# Tuning a nanobody against Cas2

The starting design is a 113-residue nanobody (VHH) modelled against CRISPR-associated protein Cas2 from Pseudomonadota.

Target sequence: MANNIFISYDLNTPGQNYNNLIEQIKNLGNWAHVQHSLWHVKSNLNATQIRDALLRHIDKNDNLVVIDTSNNAISWSNVSTAVAQHLNSTWNA

Starting nanobody: DVQLVESGGGLVQPGGSLRLSCAASESIISNNIMAWYRQGPGEQRELVAVIYLDGGTQYADSVKGRFTISRDNAKNMVYLLMSNLRPEDTAVYYCNRLSYGPWGQGTQVTVSS

Predicted structure:
């Protein structure tokens, strides 16, 4: 069954072409571009699978958060240590 | 409508190998994230393998290291090479664009001693 996925990013590399990132997001499933850096997609992938797939199209300065509301799951790349600790300690509490 | 034709299934002994093929009626294979799914008797269809636009791949934990998805854009084909097959791999296998219906007829794989 397809999951309700939200994808949020900060893209911090001036001059970098992020078209491949956007193309991959649109290919994950039926999509809506909800806000400038926020997407909703219906996808058969889970949050970890989507994060790993999209990481190949951003660089180390970029941030990524993937939320699967169908399974109450979150994954991320390159958030601060304090934020990661907060999410790890509270998401499933 | 997108039409997908799966083939290459059959009866195989445990430990054996099969290669499944997926042909599309259009240039669907090259322009989409493609996936193999399977559905065992009385089970829900599950995602088995994914191939992304950049050629990266992902697999279900149950098949990782045994199955390989690949794509040939010139032939408009996707393949699933299945090795070291187990009875629990018995299912109808389907290919499709990721997260989309409708489904083809699938191809039956039966692993039986």
């Amino acid at each position: 069954m397809a999951n309700n996925i939200f994808i949020s990013y900060d893209l911090n590399t001036p001059g970098q072409n992020y078209n491949n990132l956007i193309e991959q997001i649109k290919n994950l499933g039926n999509w809506a571009h909800v806000q400038h850096s926020l997407w909703h997609v219906k996808s058969n992938l889970n949050a970890t699978q989507i994060r790993d797939a999209l990481l190949r199209h951003i660089d180390k300065n970029d941030n990524l958060v993937v939320i699967d509301t169908s399974n109450n799951a979150i994954s991320w790349s390159n958030v601060s240590t304090a934020v990661a600790q907060h999410l790890n300690s509270t998401w499933n509490a | 409508d997108v039409q997908l034709v799966e083939s290459g299934g059959g009866l195989v002994q445990p430990g054996g190998s099969l290669r499944l093929s997926c042909a599309a009626s259009e240039s669907i294979i090259s322009n989409n994230i493609m996936a193999w799914y399977r559905q065992g008797p009385g089970e829900q269809r599950e995602l088995v393998a994914v191939i992304y636009l950049d050629g990266g791949t992902q697999y279900a934990d149950s098949v990782k290291g045994r199955f390989t998805i690949s794509r040939d854009n010139a032939k408009n084909m996707v393949y699933l090479l299945m090795s070291n097959l187990r009875p629990e791999d018995t299912a109808v296998y389907y290919c499709n664009r990721l997260s989309y219906g409708p489904w083809g007829q699938g191809t039956q794989v039966t692993v039986s001693s």

Numbering is sequential along each chain and follows no antibody scheme. All structures here are computed, and every gain or loss in binding is a prediction with no measurement behind it.

The nanobody sits across two target helices and the neighbouring loops. CDR1 meets target N27 through I33. In CDR2, Y52 lies on target L45 and A53, L53 on target E23, Q24 and N27, D54 by target R56 and H57, and Q58 on target Q49. In CDR3, L98 covers target L28 and L45, while S99 hydrogen-bonds to the target backbone. Framework Y37 hydrogen-bonds to target N44.

Each round is built on, and compared with, the best design so far, which I call the template. Changes are always in the nanobody.

## CDR2 and the helix around target A53

Round 1 is G56Q, at a glycine that only grazes target R56. The variant ranks far worse, and the model finds no reliable way to seat it. A flexible polar side chain may gain too little here to justify replacing glycine, but the contacts offer no explanation.

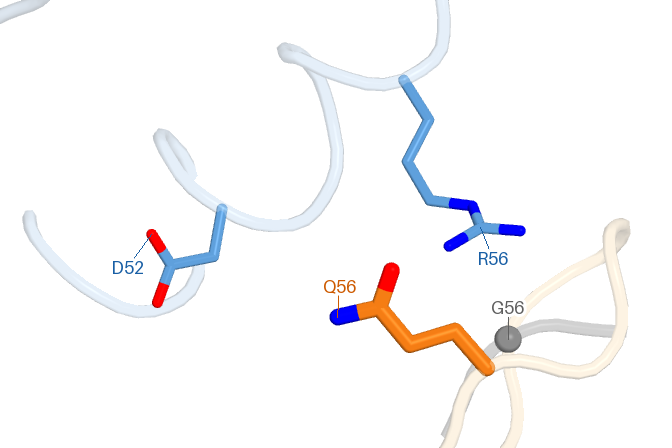
G56Q near target D52 and R56, with the old side chain in gray, the new one in orange and target residues in blue. These views use one predicted model apiece and draw its polar contacts as dashes; only those that persist from model to model count as bonds in the text.

Round 2, Y52D, replaces the ring that rests on target L45 and A53. This ranks far worse, with no dependable pose. Aspartate probably covers too little of that nonpolar patch, and burying its charge would be costly.

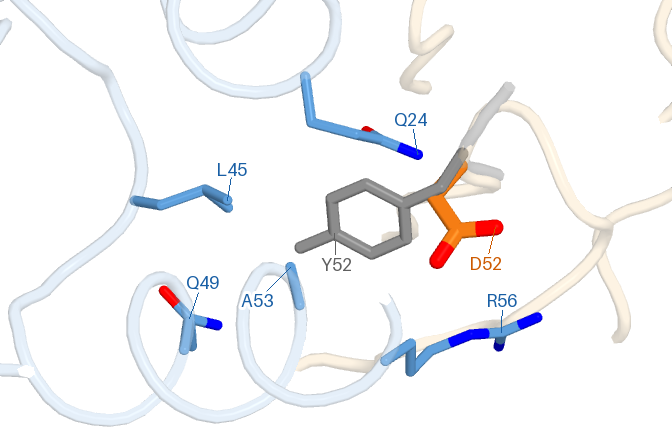
Y52D with target L45, Q49 and A53.

Round 3 tries Y52R over the same two target residues. It also ranks far worse and leaves the placement uncertain. Arginine has length to spare, so the two results together suggest that the patch disfavors charge of either sign.

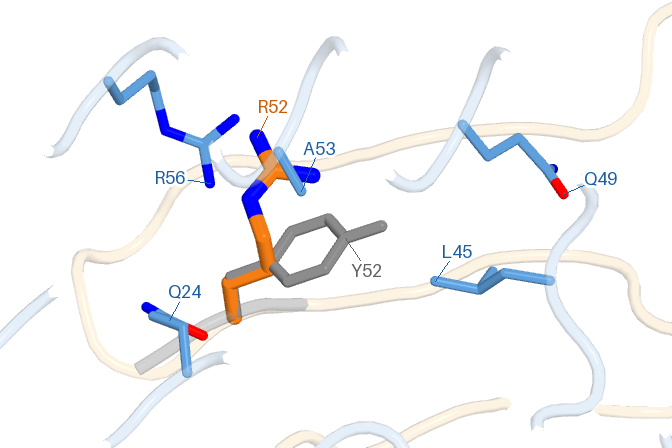
Y52R laid onto the template's pose, near target L45, A53 and R56.

## CDR3 and the edges of CDR2

Round 4 combines G56S+S99G+Y100N. G56 skims target R56, S99 hydrogen-bonds to the backbone of target L28 and N44, and Y100 has no consistent partner. The combination ranks far worse, and no convincing complex emerges. Losing the serine's bonds is a plausible cause, though this round cannot separate the three changes.

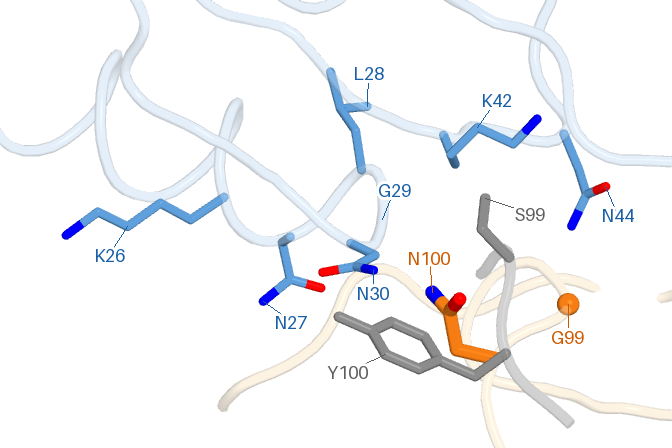
S99G+Y100N beside target L28, G29 and N44.

In round 5, Q58L swaps out a glutamine that lies against target Q49 and hydrogen-bonds to its backbone. The ranking is essentially unchanged, so the template stays. Leucine keeps the contact with Q49 without the hydrogen bond, and nanobody D54 loses its hydrogen bond to target H57. Packing at position 58 seems able to stand in for the polar interaction.

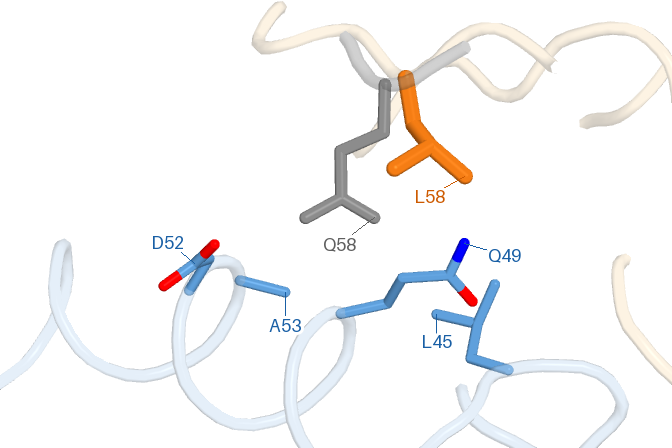
Q58L next to target Q49, D52 and A53.

Round 6 is D54Y. The aspartate forms a salt bridge with target R56, and both touches and hydrogen-bonds to target H57. With tyrosine the design ranks far worse and has no trustworthy pose. The likely cost is the lost charge pair, perhaps compounded by the ring's bulk.

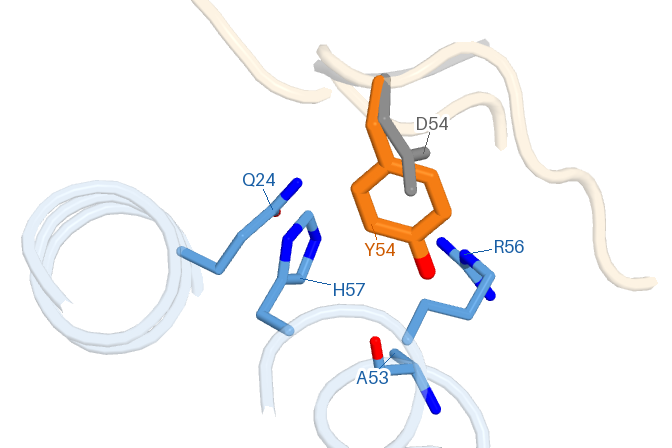
D54Y laid onto the template's pose, by target R56 and H57.

Round 7 brings D54G+L98E+Y100L, changing the partner of target R56 and H57, the leucine on target L28 and L45, and the unengaged tyrosine. It ranks far worse, without a settled binding mode. Removing a salt bridge and putting a charge against two leucines could each be responsible.

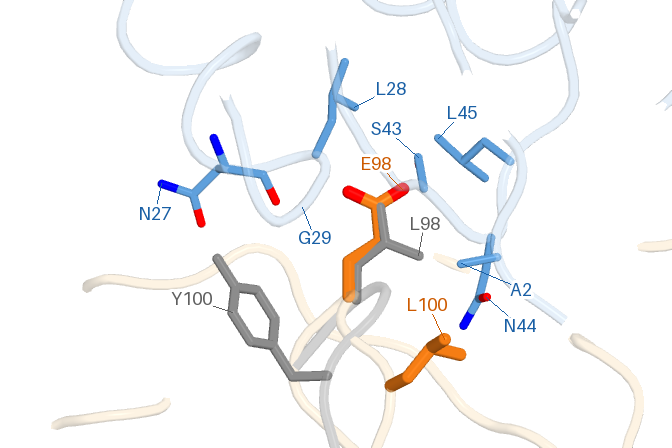
L98E+Y100L laid onto the template's pose, near target L28, G29 and L45.

Round 8 changes that leucine alone, with L98Y facing target L28 and L45. The result ranks far worse, and the model cannot place it with confidence. My inference is that this spot suits a compact aliphatic side chain and has little room for a ring with a hydroxyl.

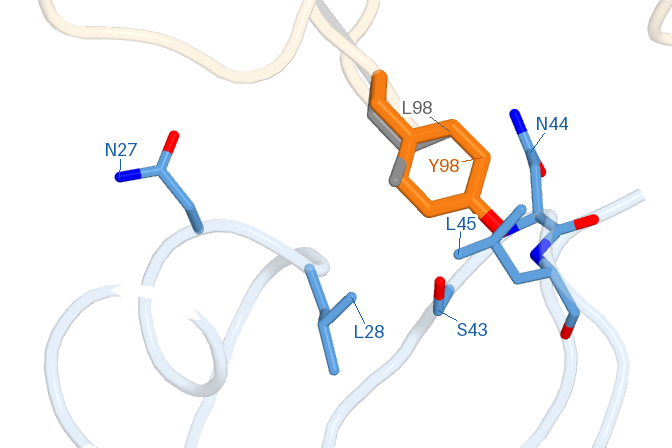
L98Y laid onto the template's pose, near target L28, N44 and L45.

Round 9 takes S99G by itself, at the serine bonded to the backbone of target L28 and N44. Again the variant ranks far worse and lacks a reliable pose. This change alone could therefore account for round 4. Glycine has no hydroxyl and may also loosen the loop.

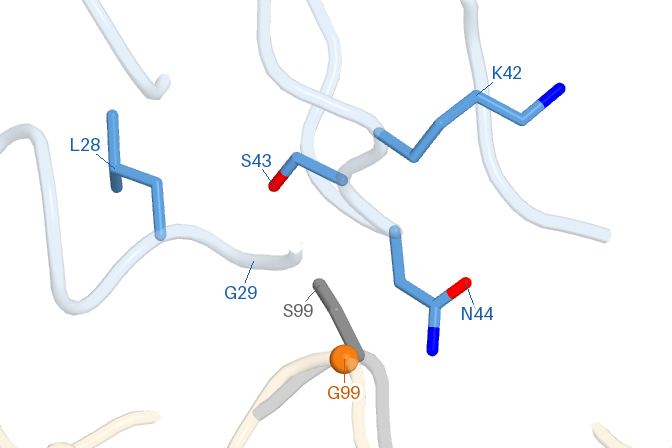
S99G laid onto the template's pose, with target L28, S43 and N44.

## CDR1 and CDR2 on the two helices

Round 10 is S30R+Y52F+Q58M. S30 makes no lasting contact, Y52 covers target L45 and A53, and Q58 touches and hydrogen-bonds to target Q49. This design ranks better and becomes the template, carrying all three changes forward. F52 covers the same patch, M58 lies on Q49 without the hydrogen bond, and R30 stays unengaged. A less polar CDR2 face may be the reason, but this round cannot assign the credit.

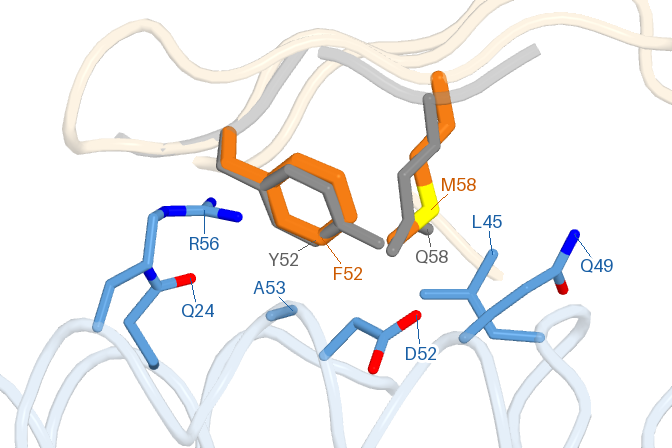
Y52F+Q58M against target L45, Q49 and A53.

Round 11 restores the hydroxyl with F52Y, on the ring contacting target L45 and A53, while keeping R30 and M58. It ranks far worse than the new template. Tyrosine touches the same residues, so the contacts do not explain the drop, though the comparison shows that phenylalanine matters in this background. Possibly the hydroxyl is shielded from water without finding a partner, which would fit the results with aspartate and arginine.

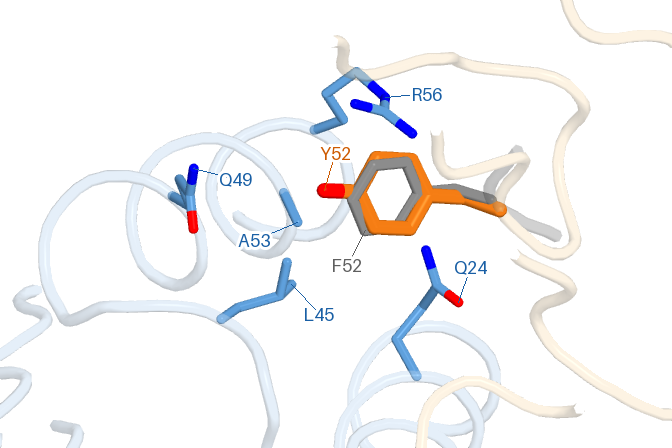
F52Y over target L45 and A53.

Round 12 returns to the glycine that brushes target R56, this time with G56W. It ranks better, and W56 joins the template. The indole lies against target D52, A53 and R56, covering helix surface that glycine could not reach. Size alone is thus unlikely to explain round 1, although the template has changed since. A broad, flat ring probably packs on alanine and the arginine's stem in a way that glutamine or serine cannot.

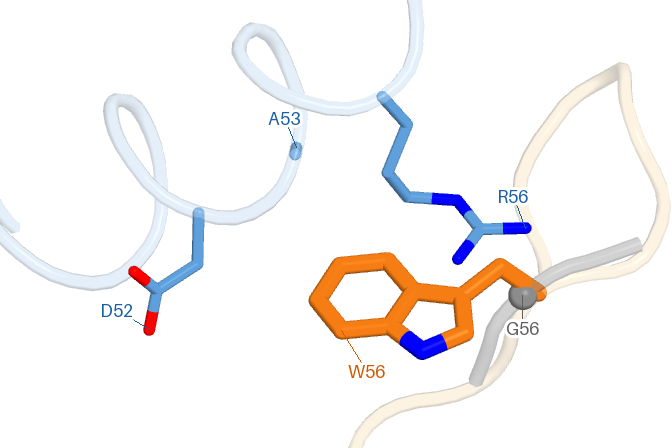
G56W alongside target D52, A53 and R56.

Round 13 is I33F, where isoleucine touches target N27 and makes a backbone hydrogen bond to it. The change ranks better and is kept. F33 preserves those interactions and also reaches target Q24 and L28. Meanwhile, nanobody L53 loses target Q24 and N27, and nanobody L98 loses target L28. The ring appears to take over this part of the helix, perhaps filling it more snugly than its neighbours did.

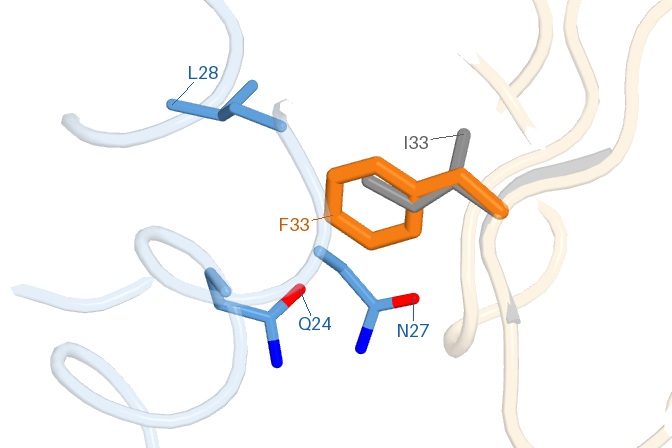
I33F with target Q24, N27 and L28.

Round 14 applies N32S+F33V+M58N. N32 is only just in contact with target N27, F33 spans target Q24, N27 and L28, and M58 rests on target Q49. The trio ranks worse. S32 has no stable contact, V33 touches only N27 and lacks the backbone hydrogen bond, and N58 hydrogen-bonds to Q49.

Elsewhere in the nanobody, F52 and L98 pick up target L28, D54 regains its hydrogen bond to target H57, and L53 loses target E23. Shrinking position 33 is a reasonable suspect given round 13, but it is not isolated here.

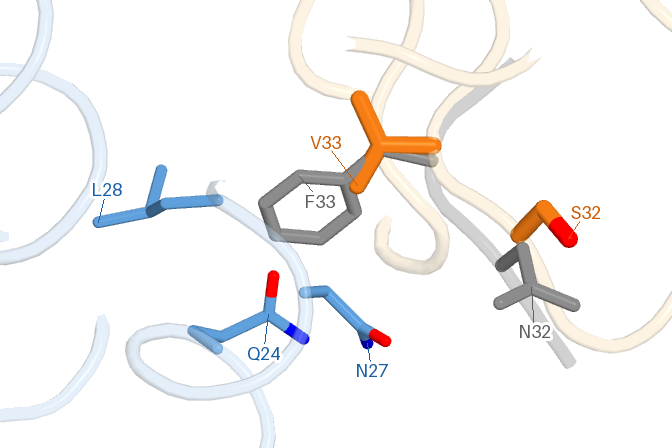
F33V+N32S near target Q24, N27 and L28.

## CDR2 beside target R56 and L45

Round 15, D54S, replaces the aspartate that pairs with target R56 and leans on target H57. Serine ranks far worse, with no credible pose. Since a small polar residue fares as poorly as tyrosine did, the missing negative charge is a likelier explanation than crowding.

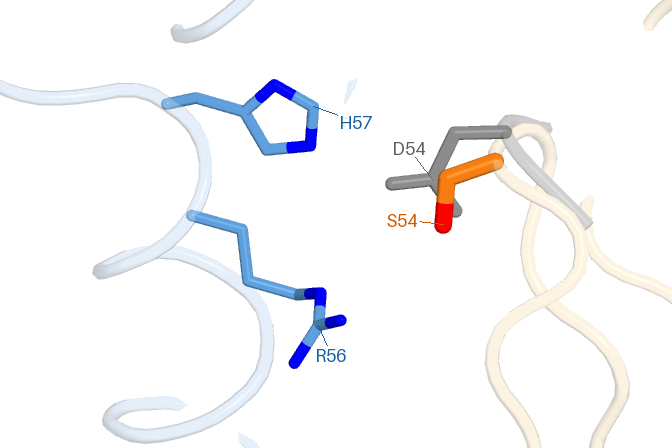
D54S beside target R56 and H57.

Round 16 makes V50M, at a valine in marginal contact with target L45. The design ranks far worse and its docking is uncertain. So slight a contact does not explain that. The longer side chain might crowd the interface or disturb the nanobody's own packing.

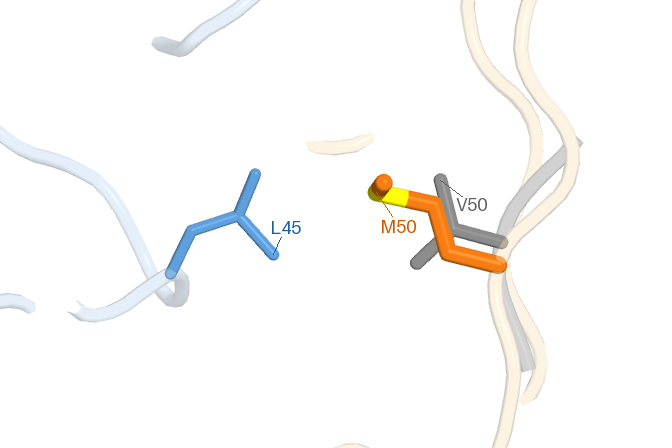
V50M near target L45.

## CDR1 and CDR3 around target G29

Round 17 is F33P+S99F+Y100F. F33 covers target Q24, N27 and L28. In this template, S99 bonds to the backbone of target L28 and N44 and also touches and bonds to target S43, while Y100 lies on target G29 and bonds to its backbone. The variant ranks worse. P33 touches only N27, F99 lies on target A2, G29, N30 and K42, and F100 shifts to target M1 and A2.

Nanobody L98 gains contact with target L28 and backbone hydrogen bonding to target N44, while F52 loses target L45 and L53 loses target E23. The new contacts apparently do not repay the lost hydrogen bonds and helix coverage, though no single change can be blamed. A pose survives without S99, so that serine is not strictly required for docking in the model.

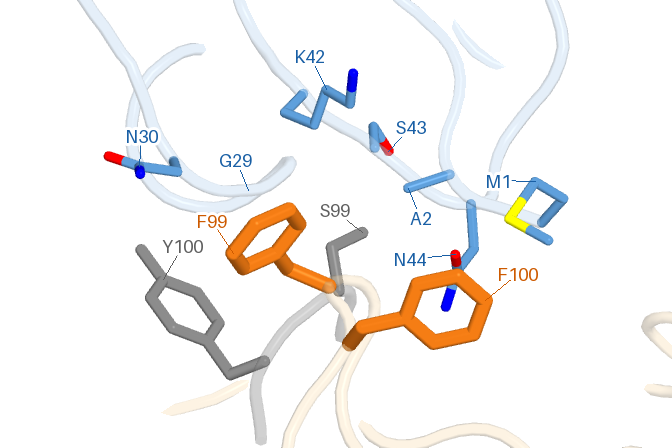
S99F+Y100F among target M1, A2, G29, N30 and K42.

## The whole interface

The best design is the template from round 13, carrying S30R+I33F+Y52F+G56W+Q58M. It ranks far better than the start, and its interface is predicted with confidence.

Final nanobody: DVQLVESGGGLVQPGGSLRLSCAASESIIRNNFMAWYRQGPGEQRELVAVIFLDGWTMYADSVKGRFTISRDNAKNMVYLLMSNLRPEDTAVYYCNRLSYGPWGQGTQVTVSS

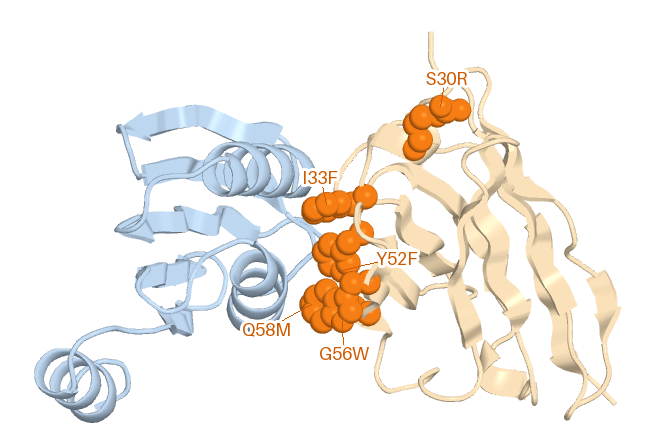
The final complex, with the target in pale blue, the nanobody in pale orange and side chains that differ from the start as orange spheres.

The predictions favor aromatic cover on the target's helices: F33 across target Q24, N27 and L28, F52 on target L45 and A53, and W56 over target D52, A53 and R56. They also favor a negative charge at nanobody position 54 to pair with target R56, leucine at 98 against target L45, and serine at 99 bonding to target L28, S43 and N44.

Position 58 looks more forgiving, with glutamine, leucine and methionine all able to lie on target Q49. Nanobody Y37, L53 and Y100 contribute contacts, but none is tested alone, and R30 has no demonstrated role.

For predicted binding, avoid a charge or hydroxyl at nanobody position 52, a neutral residue at 54, glutamine at 56, methionine at 50, tyrosine at 98 and glycine at 99. Small residues at 33 also look unfavorable, though that evidence comes from combined changes.